How can a nanobody grip a surface where greasy side chains lie among charges and exposed backbone? Covering a nonpolar patch releases water, but a polar group buried along with it needs a new partner. The target is an AAA domain-containing protein from Roseibium album.

Target sequence: MKLVFIHGAPATGKLTTARALLRAVPGRLFDNHVAIDVAQTVFDFGAPGFWELVHTVRCSVVEAAAKHDIPMLVTTYCYSASDRLQFEDLAAIMHKCHGEILPVHISCDRKEVLSRLGNSERAQRGKITTEQSLDEFNSIFVPAPAPRPNCLMLDSGVATADEMAATVVSRFGLCTSEKQSGR

Starting nanobody: QVQLVESGGGLVQAGGSLRLSCAASGFTYGIIAMGWYRQAPGKEREFVAAIDWDEGRAYYADSVKGRFTISRDNAKNTVYLQMNSLKPEDTAVYYCAVGRSQTGSGSNYWDYWGQGTQVTVSS

Folding the sequences together gives this model.
Amino acid sequence: MKLVFIHGAPATGKLTTARALLRAVPGRLFDNHVAIDVAQTVFDFGAPGFWELVHTVRCSVVEAAAKHDIPMLVTTYCYSASDRLQFEDLAAIMHKCHGEILPVHISCDRKEVLSRLGNSERAQRGKITTEQSLDEFNSIFVPAPAPRPNCLMLDSGVATADEMAATVVSRFGLCTSEKQSGR
Amino acid sequence: QVQLVESGGGLVQAGGSLRLSCAASGFTYGIIAMGWYRQAPGKEREFVAAIDWDEGRAYYADSVKGRFTISRDNAKNTVYLQMNSLKPEDTAVYYCAVGRSQTGSGSNYWDYWGQGTQVTVSS
Repeated sequence: MKLVFIHGAPATGKLTTARALLRAVPGRLFDNHVAIDVAQTVFDFGAPGFWELVHTVRCSVVEAAAKHDIPMLVTTYCYSASDRLQFEDLAAIMHKCHGEILPVHISCDRKEVLSRLGNSERAQRGKITTEQSLDEFNSIFVPAPAPRPNCLMLDSGVATADEMAATVVSRFGLCTSEKQSGR
Repeated sequence: QVQLVESGGGLVQAGGSLRLSCAASGFTYGIIAMGWYRQAPGKEREFVAAIDWDEGRAYYADSVKGRFTISRDNAKNTVYLQMNSLKPEDTAVYYCAVGRSQTGSGSNYWDYWGQGTQVTVSS
């Protein structure tokens, strides 16, 4: 299985791009809110235990899909640098199941994103030298690409969802065939 | 600096309506979700509603489903709570909250809280 991991800050066009990709390539959608909806059956949003259950559901869905030879799963994720362990859990599942994780980082409003990343990159490049600085870093939403050399970087401020989807197809060599393409 | 400014509270008769607002400012990075909690005298703070900032999905406590509607304006970083068919049991201080991190919230997802706005529903 190929897990296309579309990630970035809120409102960067992740779901729109995921849908554009699935118009071009056969696969299934597991977007950000599906696991959240499941967790809310047990916990109020943001209550203790809520986000742990969200993560458990995400891992379970990805593992089940990989074990039963779903060719491609496209997921969306509001990924922050503090979510690295959650990403590594998904990557470990894909490795165990002999699949691939295909990270796609989407940003938008290029000037605004570059300003934010400049401040974030200085914090990330600098040593975290105190317990207070580490706690502040872990509690702050810092948009960051997944920690993989194959991570594709896209800018929704300069590309349409269809253009971004085409770049994903080309970069990862995805098969665009067939019956639903309206060829 | 992060600030949350709540407004729209007041006194209303049972069956009436109120609209609460909460404007968030001072955030350099994106907000993941905003929500409303309430606390009646002598009771624990309880969840009312939340809205995610990515796709605008709304979540409600069972006690308010069908009566309350949460909405957002992304451009203003503002969340709204439309409260209809109000009951005396809805009397509480209503608090706005902001969540910015999924992993920083093991026991405390809501990083920032407003000072609250009083809602009083008379019978």

Numbering runs sequentially along each chain, not by an antibody scheme, and every substitution is in the nanobody. All structures and outcomes here come from computation, not experiment. Each mutant is made from the running best, initially the starting nanobody.

## Positions 55 and 100

How is E55S+R100G predicted to bind compared with the running best? Far more weakly, so it is set aside. E55 in CDR2 lies against target L15, and R100 in CDR3 against target I140. The mutant has no reliable pose. Both substitutions shorten side chains, plausibly removing carbon that covers these nonpolar residues.

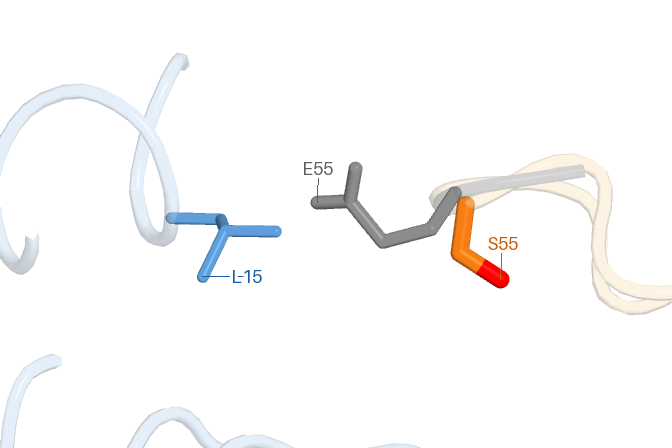
E55S laid onto the earlier pose near target L15, with the old side chain gray, the new one orange and target residues blue. Each close-up shows one of several predicted models, with close polar atoms joined by dashes; the description keeps to bonds found in a majority of the models.

## Positions 30 and 101

Is G30M+S101H predicted to strengthen or weaken binding? To strengthen it, and this becomes the running best. G30 in CDR1 only grazes target F141, whereas M30 rests on target A9 and P10. S101 in CDR3 hardly reaches target S82, whereas H101 meets target S80, D83 and F141 and hydrogen bonds to D83 and the S139 backbone. Filling this space apparently outweighs hydrogen bonds lost by binder Y59 and Q102.

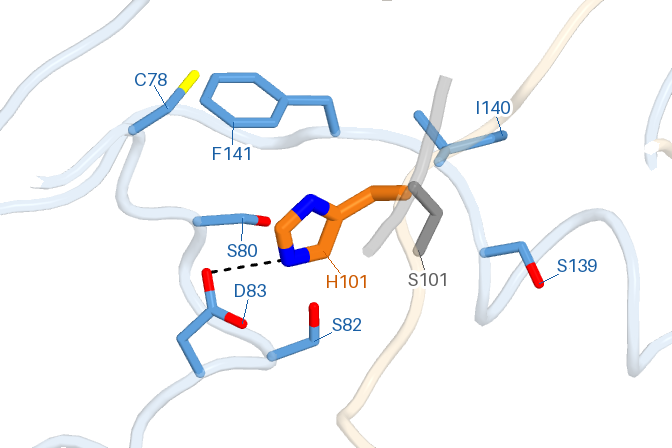
S101H with target S80, D83, S139 and F141.

## Positions 52 and 105

If the running best acquires D52E+S105R, which way should binding move? Upward, by prediction, and both are kept. In CDR2, D52 hydrogen bonds to target H33, while the longer E52 lies against target F45. Position 105 in CDR3 makes only glancing contact either way. The pose shifts, and binder M30 gains contact with target C78 and a backbone hydrogen bond to target F141, which may explain the improvement.

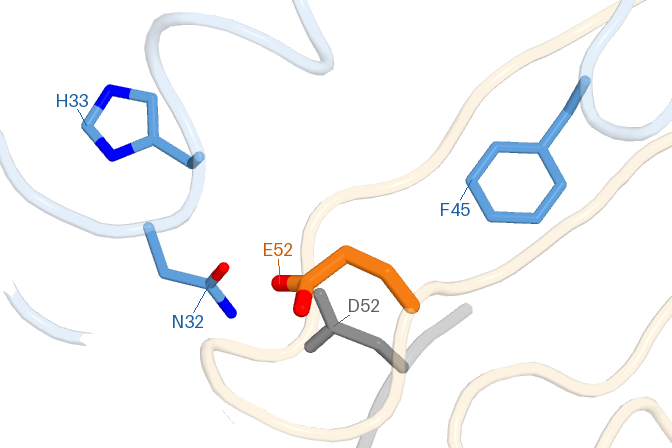
D52E with target N32, H33 and F45.

## Positions 29 and 104

Which word fits the predicted binding of Y29E+G104D, stronger or weaker? Weaker, by a wide margin, and neither is kept. Y29 in CDR1 covers target S139 and F141, and G104 in CDR3 brushes target W51. No dependable pose emerges. Losing the ring could be costly, as could putting a carboxylate beside tryptophan, but this pair cannot separate the two.

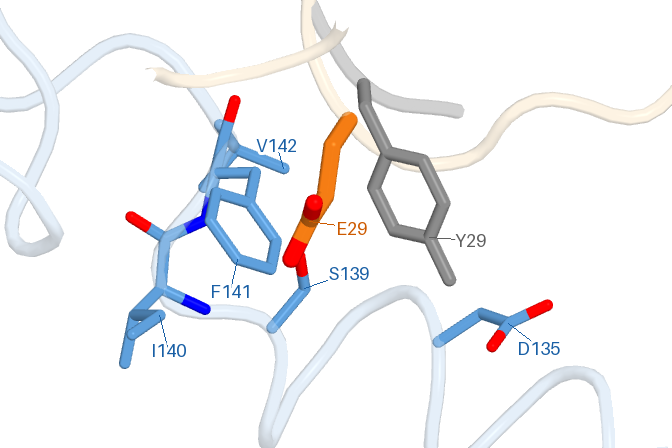
Y29E laid onto the earlier pose near target S139 and F141.

## Positions 52 and 101

What is E52D+H101S likely to do to binding? It is predicted to diminish it sharply, so the running best stands. D52 trades contact with target F45 for the old hydrogen bond to target H33, and S101 gives up target F141. The pose shifts, pulling binder M30 off target P10 and C78. Covering the two phenylalanines seems worth more than that hydrogen bond.

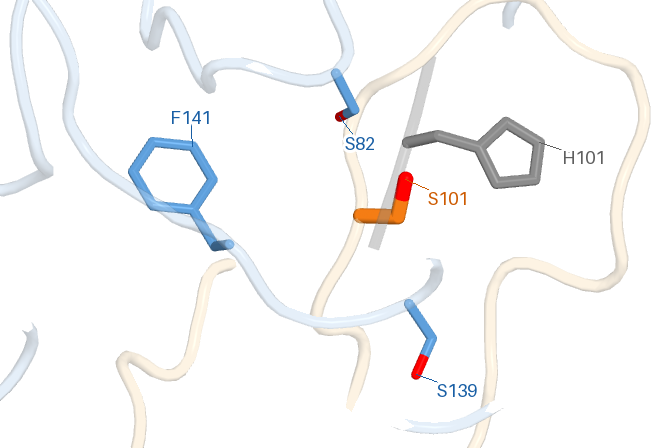
H101S with target S82, S139 and F141.

## Positions 26 and 29

Does G26M+Y29E affect binding? It seems to: predicted binding improves, giving a new running best. Position 26 in CDR1 has no lasting target contact as either residue. E29 keeps the tyrosine's contacts with target S139 and F141 and adds a hydrogen bond to S139. This points to G104D as the earlier problem, although G26M may also contribute here.

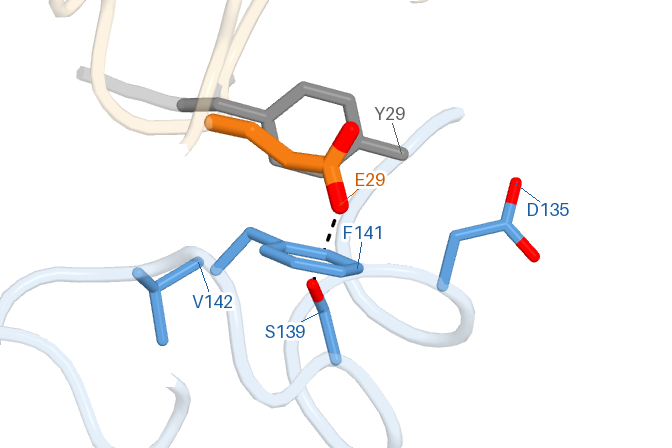
Y29E with target D135, S139, F141 and V142.

## Positions 30 and 107

How does M30G+S107D compare with the running best? Its modelled binding is much weaker, and it is dropped. M30 nestles among target A9, P10, C78, S80 and P143, while S107 in CDR3 merely skims target P48. The mutant finds no convincing pose. Emptying the methionine's largely nonpolar niche is the likelier cause, though the added charge may matter too.

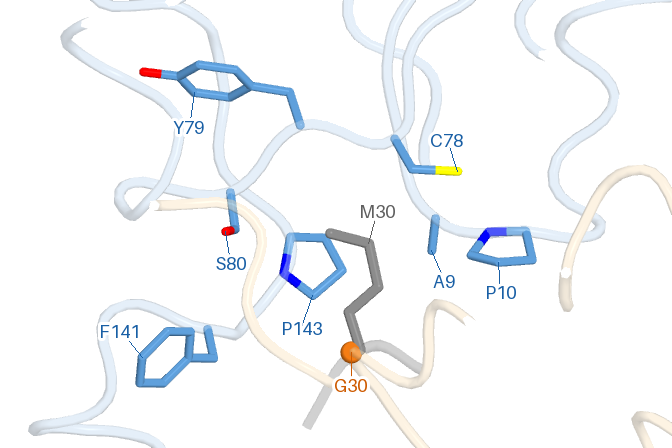
M30G laid onto the earlier pose near target A9, P10, C78, S80 and P143.

## Positions 26 and 57

Should M26L+R57T strengthen or weaken binding? It is predicted to weaken it greatly and is not kept. Position 26 still has no lasting contact. R57 in CDR2 lies on target H33 and forms a salt bridge with target D37, while the short, neutral T57 scarcely reaches either. That loss probably dominates, though binder E29 also loses its hydrogen bond.

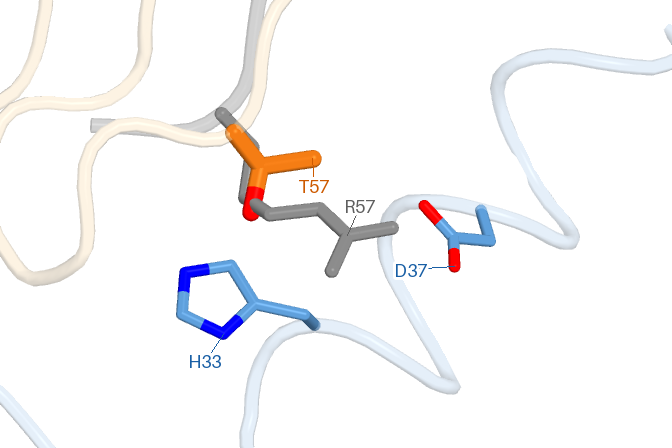
R57T with target H33 and D37.

## Positions 54 and 109

Suppose the running best takes on D54E+Y109T: where does binding go? Steeply downward in the prediction, so both are discarded. In CDR2, E54 keeps the salt bridge to target K14 but swaps a hydrogen bond to target N32 for one to the A11 backbone. In CDR3, T109 still touches target G46 and W51, adding hydrogen bonds to both. These contacts do not explain the drop, but binder E29 and E55 lose hydrogen bonds, suggesting a disturbed fit.

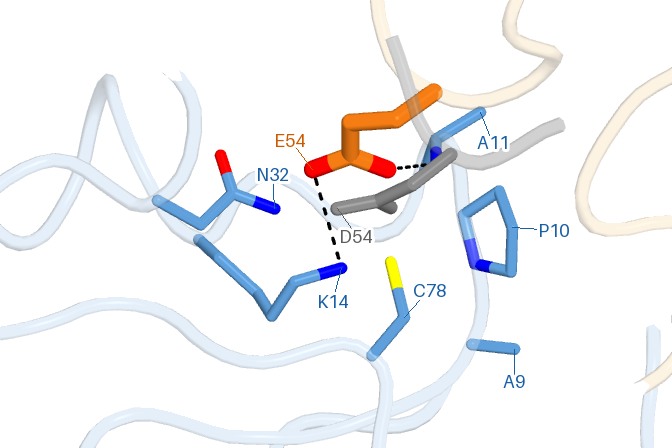
D54E with target A11, K14, N32 and C78.

## Positions 28 and 32

Is binding stronger or weaker with T28L+I32V? Weaker, as computed, and the running best stays. Both sit in CDR1. Position 28 remains peripheral, and V32 touches target W51 as I32 does. The cost may be indirect: binder E29 loses target F141 and its hydrogen bond to S139, and binder M30 leaves target P10, despite gains elsewhere.

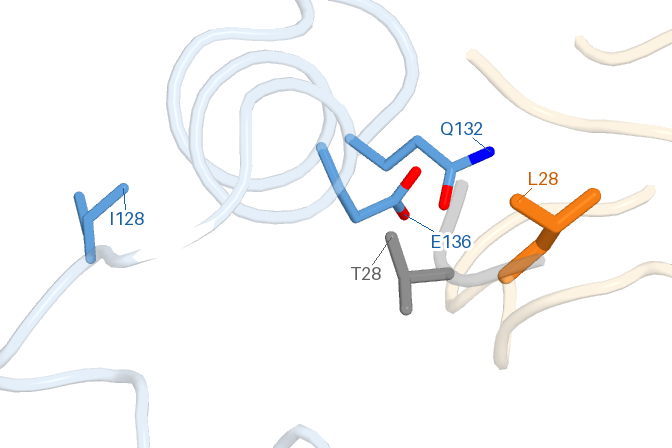
T28L with target I128, Q132 and E136.

## Positions 102 and 104

What should Q102K+G104Y do to binding? The prediction is a large loss, so neither carries forward. In CDR3, K102 gains a salt bridge to target D83 but loses glutamine's contact with target Y77 and hydrogen bond to target R58. Y104 adds contacts with target W51, H55, D83 and Q86, yet the pose shifts and CDR1 contacts slip. Lysine may suit the nearby arginine poorly, or the ring may displace the loop.

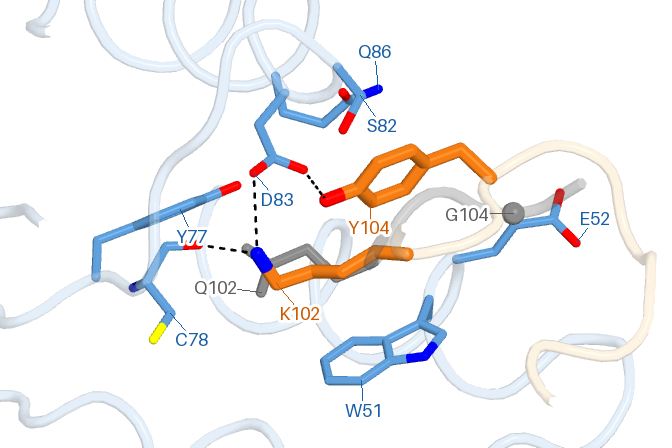
Q102K+G104Y with target W51, Y77, D83 and Q86.

## Positions 52 and 100

Does E52D+R100T change binding? Apparently so: modelled binding falls a long way, and the mutant is dropped. D52 leaves target F45 without finding a stable partner, and T100 only brushes target F141, where R100 rests. Long charged side chains probably serve here by laying their carbon stems on aromatic rings.

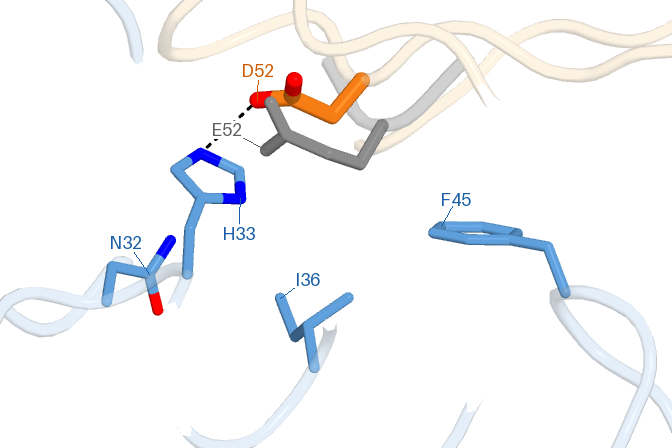
E52D with target N32, H33, I36 and F45.

## Positions 59 and 109

How should Y59F+Y109I bind relative to the running best? Much more weakly, by prediction, so it is set aside. Y59 in CDR2 spans target I36, D37, Q40 and F45 and hydrogen bonds to D37, while Y109 covers target G46 and W51. With no trustworthy pose, either the missing hydroxyl at 59 or the missing ring at 109 could be responsible.

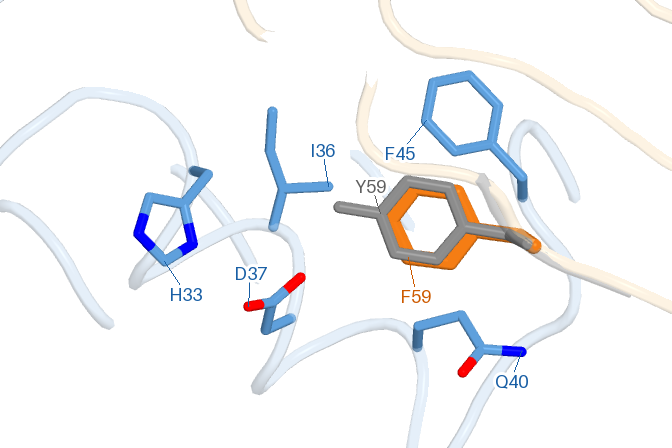
Y59F laid onto the earlier pose near target I36, D37, Q40 and F45.

## Another pair at 59 and 109

Is Y59S+Y109T expected to strengthen or weaken binding? To weaken it severely, and it is not kept. S59 hydrogen bonds to target Q40 but loses the ring's broad contact. T109 again hydrogen bonds to target G46 and W51, and the pose shifts. Small polar residues seem unable to replace the surface these tyrosines bury.

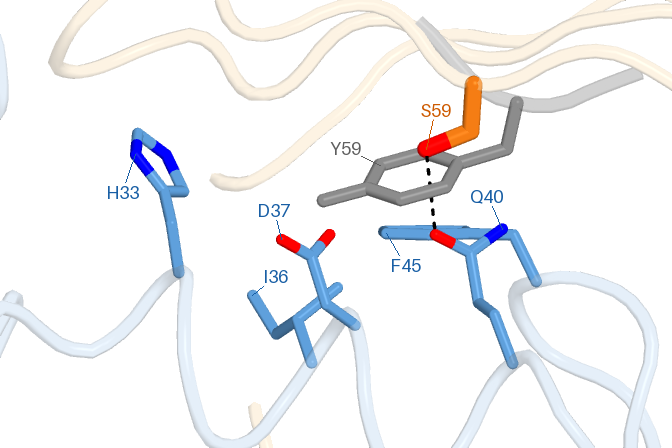
Y59S with target I36, D37, Q40 and F45.

## Positions 31 and 100

If I31W+R100I is added, which way does binding move? Far downward in the model, leaving the running best unchanged. In CDR1, I31 grazes target P10, whereas W31 reaches target F137. I100 keeps contact with target F141 and adds I140. However, the pose shifts and binder E29 and M30 lose their hydrogen bonds, so the extra nonpolar bulk may come at the expense of CDR1's fit.

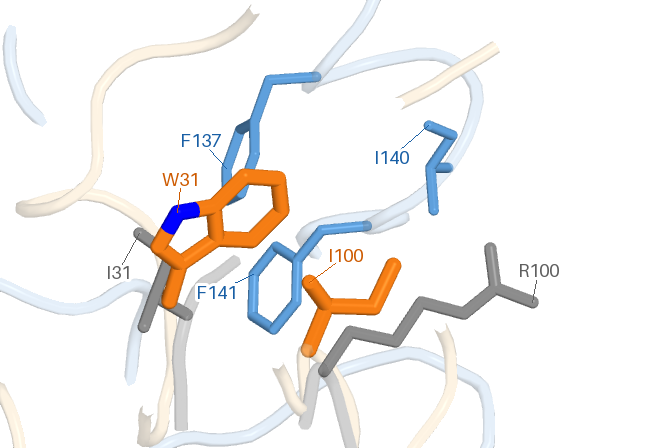
I31W+R100I with target F137, I140 and F141.

## Positions 54 and 59

Stronger or weaker for D54E+Y59H? Predicted binding is far weaker, and neither is kept. E54 retains the salt bridge to target K14 but loses target N32 and C78. H59 holds target Q40 and F45 but not I36 or D37. The pose shifts, and binder E55 loses its backbone partners, as in the other D54E mutant, hinting that glutamate is too long at 54.

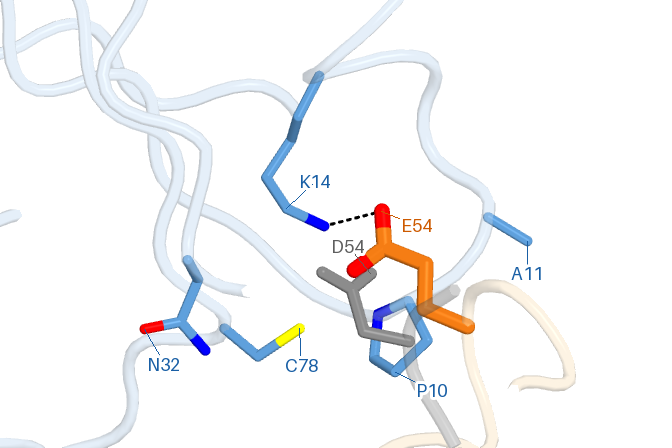
D54E with target P10, K14, N32 and C78.

## What the target favors

The best design carries G26M+Y29E+G30M+D52E+S101H+S105R. It has a confidently modelled interface and is predicted to bind far better than the start.

Final nanobody: QVQLVESGGGLVQAGGSLRLSCAASMFTEMIIAMGWYRQAPGKEREFVAAIEWDEGRAYYADSVKGRFTISRDNAKNTVYLQMNSLKPEDTAVYYCAVGRHQTGRGSNYWDYWGQGTQVTVSS

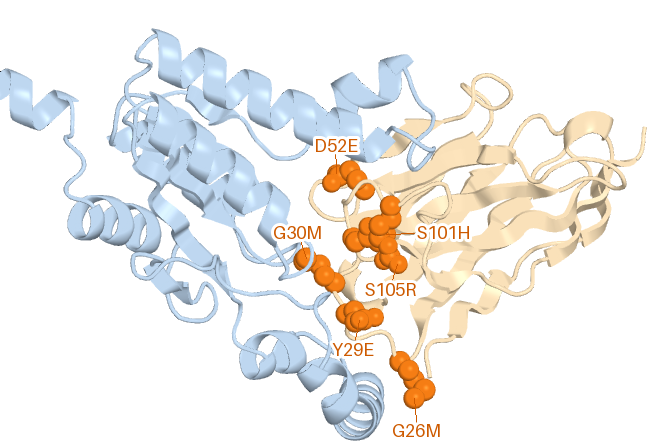
The final complex, with the target pale blue, the binder pale orange and side chains that differ from the start as orange spheres.

Because substitutions come in pairs, individual roles remain inferences. The predictions favor a flexible nonpolar side chain at binder position 30, in the niche by target P10 and C78, with a hydrogen bond acceptor at 29 for target S139. Target F141 is best covered by binder R100 and H101, and target F45 by a glutamate at 52 together with binder F47, Y59 and W110.

Around these patches, the predictions favor binder D54 for target K14, binder R57 and Y59 for target D37, and binder Q102 and Y109 beside target W51. They disfavor shortening these side chains, lengthening 54, or adding bulk or charge at 31 or 104 in the forms tried. New contacts tend not to pay when they unsettle CDR1 or the hydrogen bonds from binder E55 to the target's N32 and H33 backbone.